# A minibinder on the helix and sheet of a DUF6894 domain

The surface covered by this 93-residue minibinder lay where a helix met a β-sheet in a DUF6894 domain-containing protein from Hyphomicrobiales. Hydrophobic side chains from both elements formed a patch, bordered by acidic residues. All structures and binding effects described here were predicted by computation, and none was measured.

Target sequence: MGRYYFDLNNGDGRFVDEDGLEFDTREQAVDAASRILLDIARDEIPEMGRGIASISMRDAQSKPIGIISLTFLTEWFDESADQQNHADR

Starting binder: QSRRQRILFAEFRLYIAKAMAQGDVSVEDAFKKILDLLSKSGMSPAAKSTVRSRFPALVAEDDDDDGDDRLKLDPEKARKFIELVKEIAKEED

Here is the predicted structure of the unmutated complex.
């Protein structure tokens, strides 16, 4: 069981998590990081149009242990781009 | 939007998303988080008072014995919190 910290980067902003959350295992913390990122992206994607959001994970000793990233892109058909190249990630 | 306001948005969004991942949040902690974010942004006491008056009361099914009301966040209430912070930040520009 340990405390994990989720630092947010979302194109226009960066936030260092001072509170953290406690999990029994690192795997549970990674699962939570994925859900946290998706919840944030659900609110951000309609306003961003194009962007990258990521969560960097740190352990209780402030040691970086991983990063989870989400990239989205809107591309209009009159620009002749493959519309599948981001959605298949 | 200033860099400080963008950081304010990111911090609040992370707080709410963490609360959704855990399944609940204290009403008092949510209110304190909003006031803390406004203080970091340099918003006036009038803006902080506006937040207190416009902040929708989170439903608190409190036990009457500890003053630590718990609110189970659902996606619609979490979205309302995020939209409130966005509106207040726009008004301070």
């Amino acid at each position: 069981m340990g405390r994990y910290y989720f630092d947010l980067n979302n194109g226009d902003g960066r936030f260092v998590d001072e509170d953290g959350l406690e999990f029994d295992t690192r795997e549970q913390a990674v699962d939570a990081a994925s859900r946290i990122l998706l919840d944030i992206a659900r609110d951000e994607i309609p306003e961003m149009g194009r962007g990258i959001a990521s969560i960097s994970m740190r352990d209780a000793q402030s040691k970086p242990i991983g990063i989870i990233s989400l990239t989205f892109l809107t591309e209009w058909f009159d620009e002749s781009a493959d519309q599948q190249n981001h959605a298949d990630r | 939007q200033s860099r400080r306001q963008r950081i304010l948005f990111a911090e609040f969004r992370l707080y709410i998303a963490k609360a959704m991942a855990q399944g609940d949040v204290s009403v008092e902690d949510a209110f304190k988080k909003i006031l803390d974010l406004l203080s970091k942004s340099g918003m006036s006491p009038a803006a902080k008072s506006t937040v207190r008056s416009r902040f929708p009361a989170l439903v608190a099914e409190d036990d009457d014995d500890d003053g630590d009301d718990r609110l189970k966040l659902d996606p619609e209430k979490a979205r309302k919190f995020i939209e409130l912070v966005k509106e207040i930040a726009k008004e301070e520009d």

The binder began with its first helix across the target's F15, L21 and I36, and its fourth helix near the target's D43. Each variant was built on, and compared with, the best design so far, called the incumbent.

## E to N at position 11

With E to N at position 11, predicted binding improved greatly. The glutamate, in the first helix, had rested against the target's F15, whereas asparagine only grazed it. Elsewhere, the binder's R79 no longer sat near the like-charged R42 of the target. Shedding a negative charge beside an acidic surface may have helped, as may that relief. This variant became the incumbent.

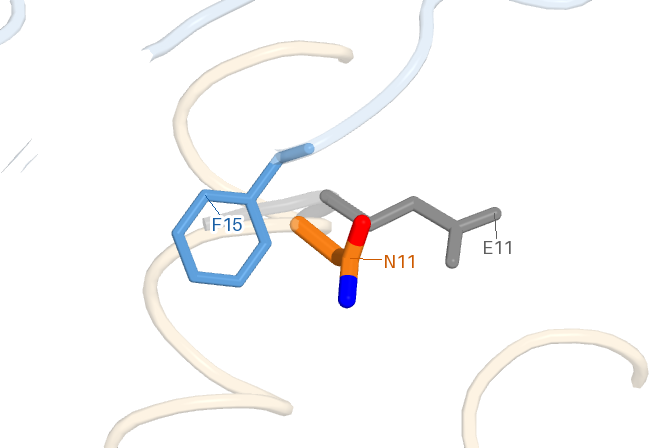
E to N at position 11 beside the target's F15, with the old side chain gray, the new one orange and target residues blue. Throughout, dashed lines are the polar contacts of just the one model drawn; the text counts only contacts that most of the models share.

## L to R at position 14, A to Y at position 17

The computed verdict on L to R at position 14 with A to Y at position 17 was much weaker binding. No reliable pose emerged. L14 had lain against the target's L8 and F15, and A17 against its I36 and I40. Either a charge or a bulky ring could plausibly have disrupted this hydrophobic center.

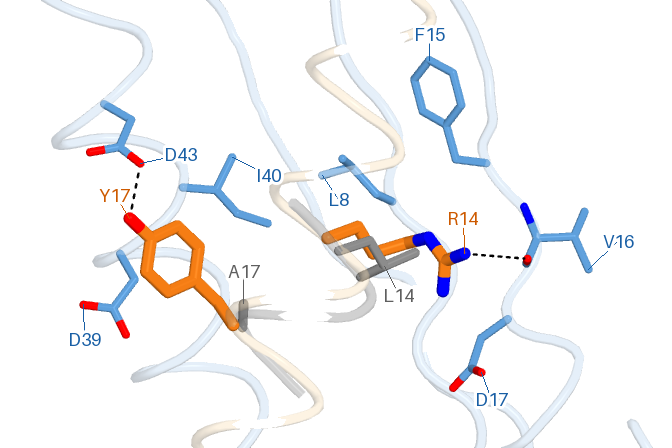
L to R at position 14 and A to Y at position 17, with target residues including L8, F15 and I40.

## N to T at position 11, A to V at position 21

With N to T at position 11 and A to V at position 21, the modelled complex seemed far more loosely bound. N11 had brushed the target's F15 and A21 had touched its I36, but the variant could not be placed with confidence. Both substitutions put β-branched residues into a helix, and their effects could not be separated.

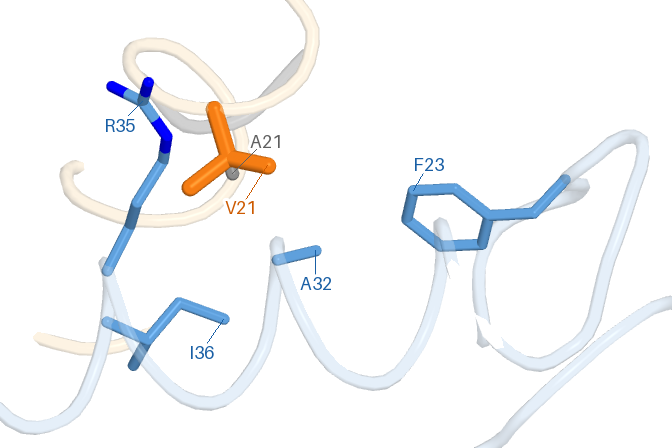
A to V at position 21, with the target's F23, A32, R35 and I36.

## A to M at position 17

With A to M at position 17, predicted binding weakened sharply. The docking became uncertain. Alanine's methyl group had fitted against the target's I36 and I40, and since both methionine and the tyrosine-containing variant fared badly, I inferred that the helices left little room here.

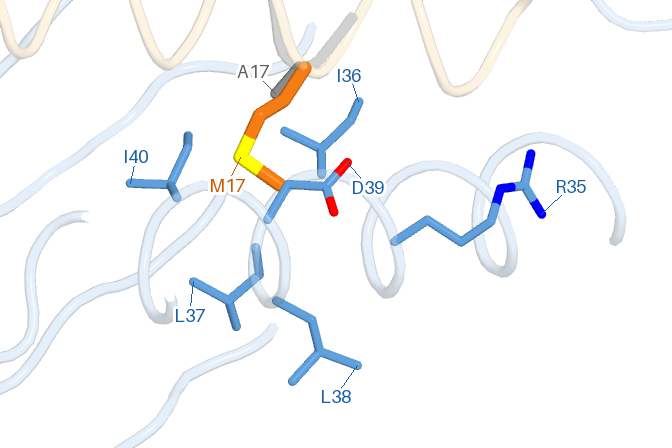
A to M at position 17, laid onto the earlier design's pose, with target residues including I36, D39 and I40.

## N to D at position 11

For N to D at position 11, the predicted verdict was far worse. The light touch on the target's F15 gave way to an unresolved binding mode. Aspartate nearly matches asparagine in shape, which pointed to charge as the problem, consistent with the gain on removing the original glutamate.

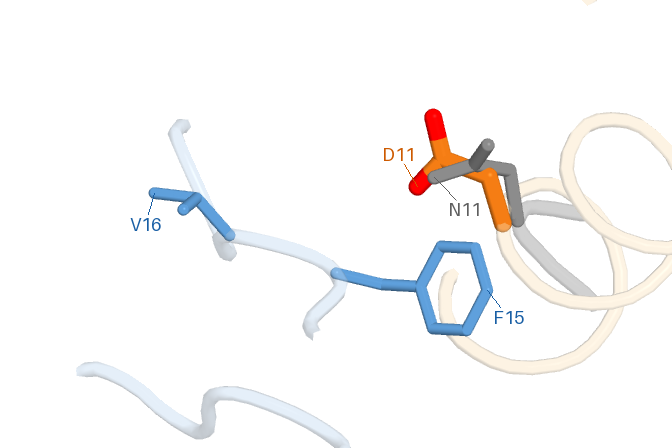
N to D at position 11, beside the target's F15 and V16.

## R to Q at position 13, L to M at position 14

With R to Q at position 13 and L to M at position 14, the computed complex looked much less tightly bound. No convincing arrangement was found. R13 had lain along the target's D43 and E44, forming a salt bridge with E44, while L14 covered its L8 and F15. Losing either the charge or leucine's branched shape might have been responsible.

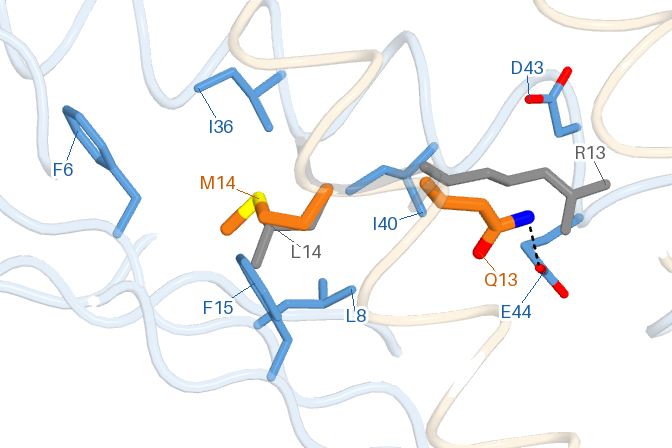
R to Q at position 13 and L to M at position 14, with target residues including L8, F15, D43 and E44.

## R to K at position 6, K to E at position 18

With R to K at position 6 and K to E at position 18, expected binding fell steeply. The pose was again indeterminate. R6 had paired with the target's D12, and K18 with its D17 while lying across L21 and I36. Putting an acid opposite D17 seemed the likelier cause, though it was never tried alone.

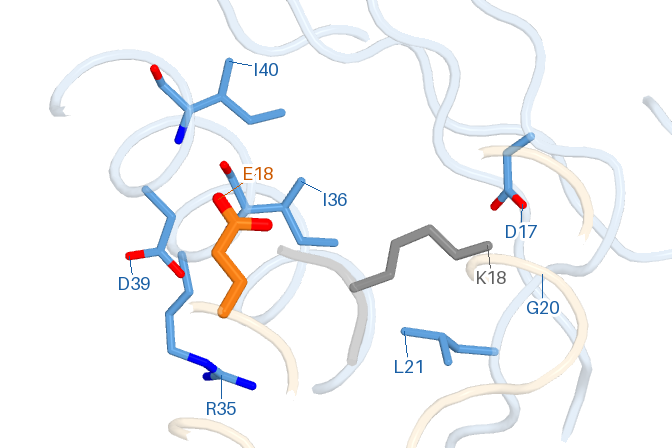
K to E at position 18, laid onto the earlier design's pose, with target residues including D17, L21 and I36.

## R to I at position 3

The modelled verdict on R to I at position 3 was a large loss of binding. No dependable pose remained, although arginine, early in the first helix, had only skimmed the target's D12. So faint a contact hardly explained the loss, though longer-range attraction to the acidic loop may have mattered.

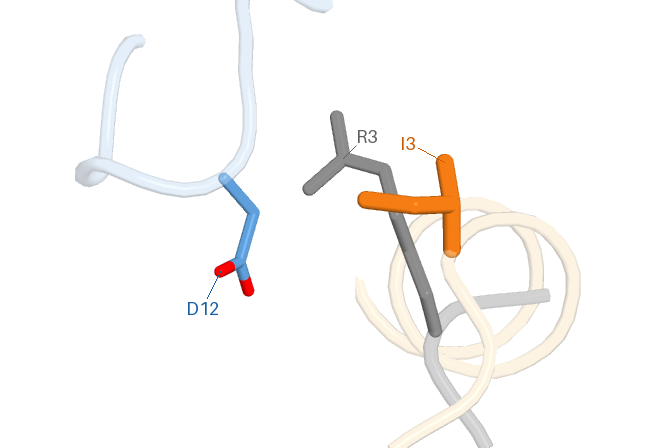
R to I at position 3, near the target's D12.

## R to V at position 3, I to A at position 7

With R to V at position 3 and I to A at position 7, the predicted complex seemed more loosely bound. Valine made no lasting target contact, and alanine scarcely reached the target's F15, which isoleucine had covered. The binder's R79 also returned to the vicinity of the target's R42. Any of these could have contributed.

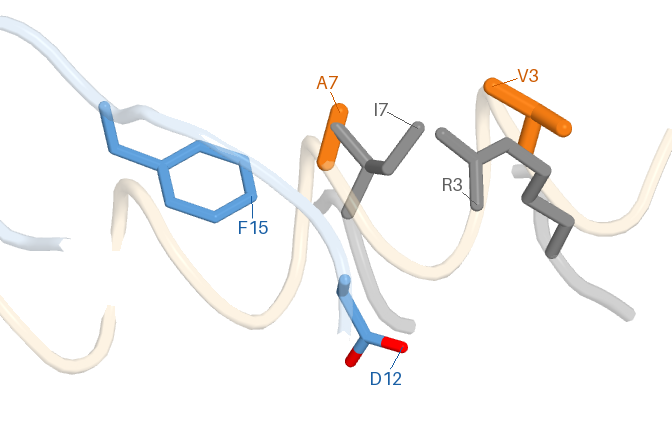
R to V at position 3 and I to A at position 7, with the target's D12 and F15.

## A to V at position 21, P to R at position 75

With A to V at position 21 and P to R at position 75, predicted binding improved. Where alanine had touched only the target's I36, valine also reached its L21, F23, A32 and R35, apparently filling a hollow between sheet and helix. In the binder's fourth helix, proline had made no steady target contact; arginine formed a salt bridge with the target's D39, albeit close to its R42.

Neither substitution could take sole credit, but valine's presence here cast suspicion on threonine in the earlier pairing. This variant became the incumbent, retaining N11.

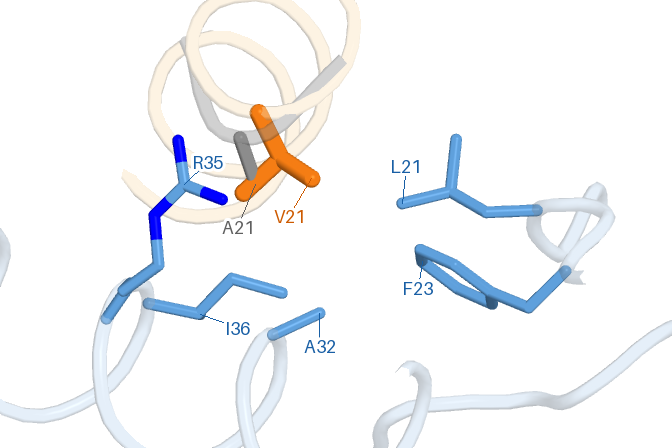
A to V at position 21, among the target's L21, F23, A32, R35 and I36.

## L to V at position 14, Q to I at position 22

The computed verdict for L to V at position 14 with Q to I at position 22 was much worse binding. The shorter valine kept the target's L8 and I40 but lost F15, while isoleucine touched the target's L21 as glutamine had. The binder's V21 also lost the target's L21 and F23, suggesting that the helix sat less snugly on the sheet.

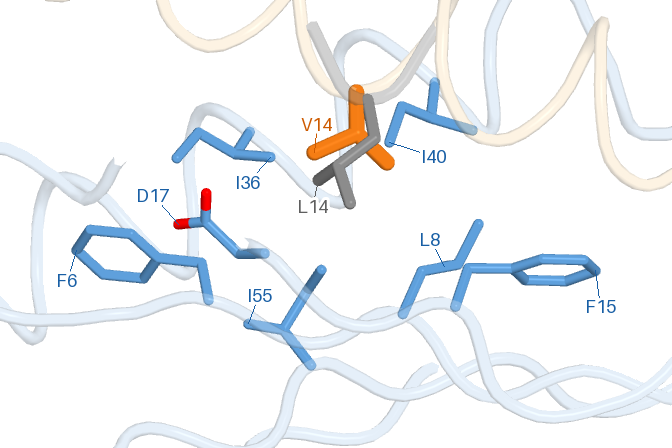
L to V at position 14, with target residues including L8, F15 and I40.

## A to N at position 10, A to R at position 78

With A to N at position 10 and A to R at position 78, the modelled complex appeared less tightly bound. The new asparagine kept alanine's contact with the target's F15 and added hydrogen bonds to the target's N10 and D12. R78, in the fourth helix, paired with the target's D39 and D43, where alanine had made no steady contact. However, the binder's I7 and L14 both left F15, and the polar gains apparently did not repay that.

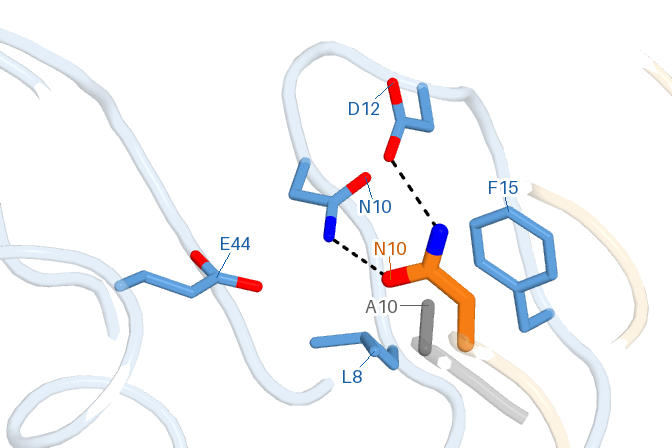
A to N at position 10, with target residues including N10, D12 and F15.

## D to E at position 63, A to R at position 78

With D to E at position 63 and A to R at position 78, predicted binding dropped substantially. Position 63, in a binder loop, engaged the target in neither form. R78 again paired with the target's D39 and D43, also hydrogen-bonding to the D39 backbone. Meanwhile the binder's L14, M20 and V21 lost the target's I40, D39 and L21, respectively.

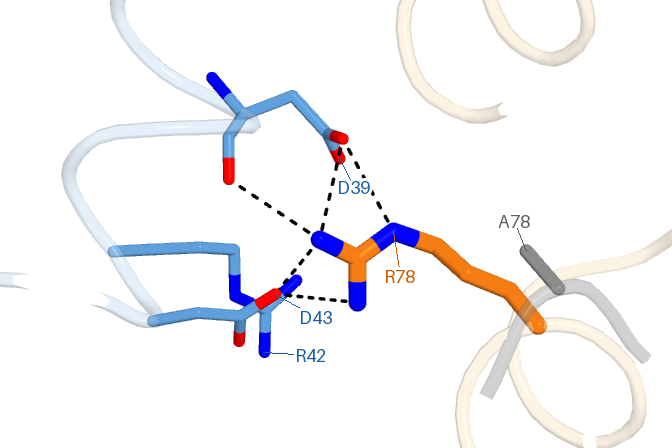
A to R at position 78, with the target's D39, R42 and D43.

## A to R at position 78, F to T at position 81

For A to R at position 78 with F to T at position 81, the predicted verdict was considerably worse. R78 made the same salt bridges, but the binder's L14 lost the target's F15 and I40. Neither residue at position 81 held a target contact, so any effect there was probably on the binder's own packing.

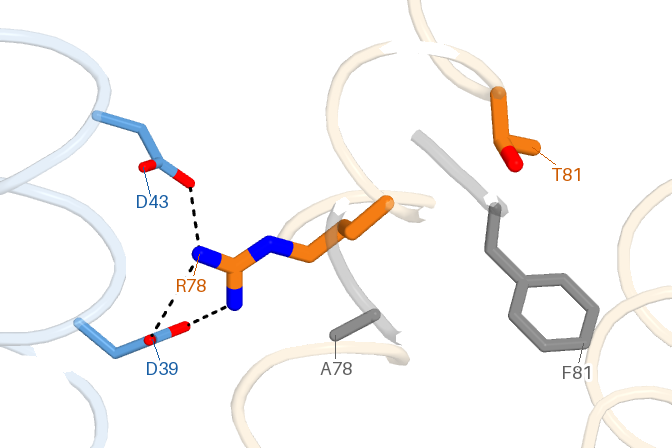
A to R at position 78 and F to T at position 81, with the target's D39 and D43.

## A to R at position 78

With A to R at position 78 alone, the computed complex seemed far looser. Arginine was therefore enough to do the damage, despite its salt bridges to the target's D39 and D43. The binder's R3 lost its hydrogen bond to the target's D12 backbone, and its L14 and K18 lost the target's I40 and G20. Accommodating the long side chain may have shifted the first helix.

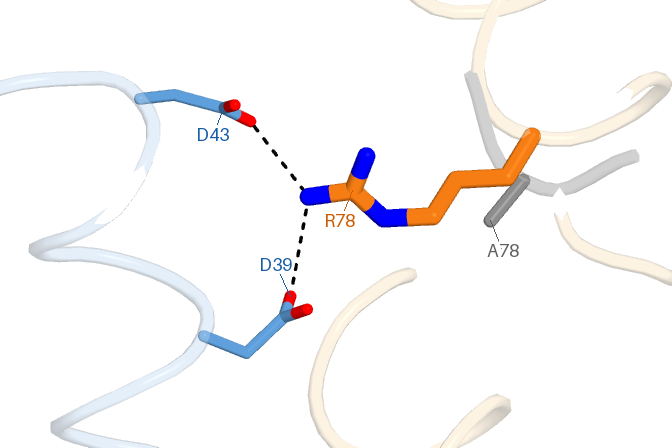
A to R at position 78, facing the target's D39 and D43.

## M to R at position 20

With M to R at position 20, predicted binding held about steady. Arginine kept methionine's packing against the target's D39 and added a salt bridge, though near the target's R42. The binder's R75 lost its own bridge to D39, and its R13 switched from the target's D43 to E44. Charge pairs seemed merely to have been exchanged, and the incumbent stayed.

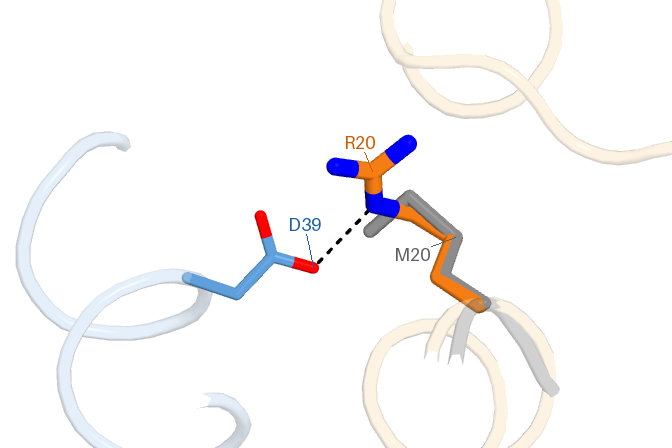
M to R at position 20, beside the target's D39.

## D to L at position 24

The modelled verdict on D to L at position 24 was markedly poorer binding. Neither side chain, just beyond the first helix, made steady contact with the target. Yet the binder's R13 moved onto the target's D39, while its L14, K18 and M20 lost the target's I40, G20 and D39. The effect was presumably indirect, and the contacts did not reveal its cause.

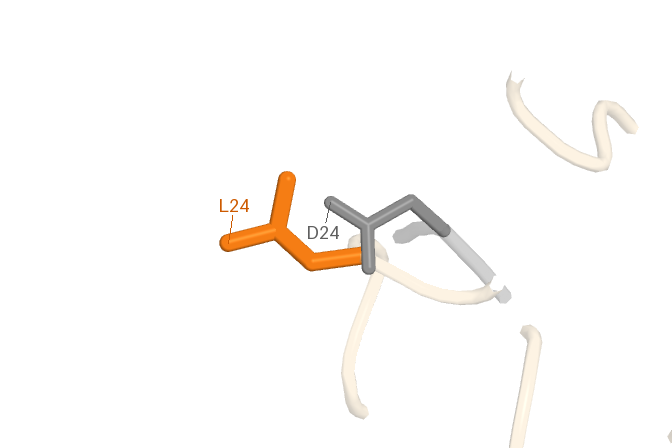
D to L at position 24, with no target residue close enough to be drawn.

## What the target wants from a binder

The best design carried E to N at position 11, A to V at position 21 and P to R at position 75. Its interface was confidently modelled, and its predicted binding was far better than the starting binder's.

Final binder: QSRRQRILFANFRLYIAKAMVQGDVSVEDAFKKILDLLSKSGMSPAAKSTVRSRFPALVAEDDDDDGDDRLKLDREKARKFIELVKEIAKEED

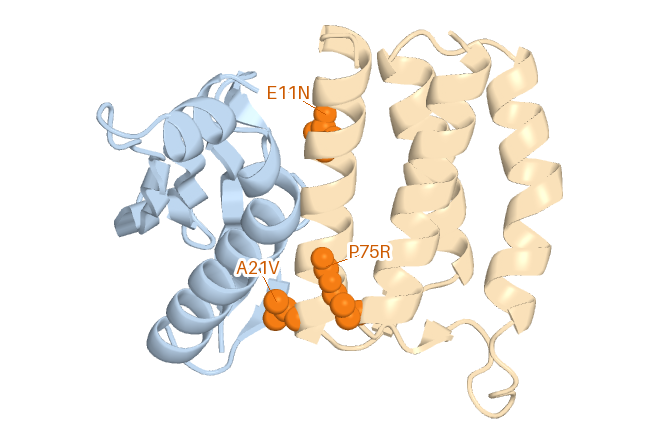
The final complex, with the target pale blue, the binder pale orange and side chains that differ from the start as orange spheres.

The predictions favored a closely fitted first helix, with I7 on the target's F15, L14 across its L8, F15 and I40, and a small alanine at position 17 against its I36 and I40. Position 11 did best with neutral asparagine, and valine at position 21 suited the hollow by the target's F23, at least alongside R75.

Around that center, they favored basic binder residues facing the target's acids: R3 and R6 at D12, R13 at D43 or E44, K18 at D17, and R75 at D39. Position 20 accepted methionine or arginine.

They disfavored acids at position 11, bulk at position 17, hydrophobic replacements for R3 or D24, and arginine at position 78. Every variant that replaced L14 also lost ground, though always with a second substitution. Extra salt bridges brought no predicted benefit when the first helix gave up hydrophobic packing.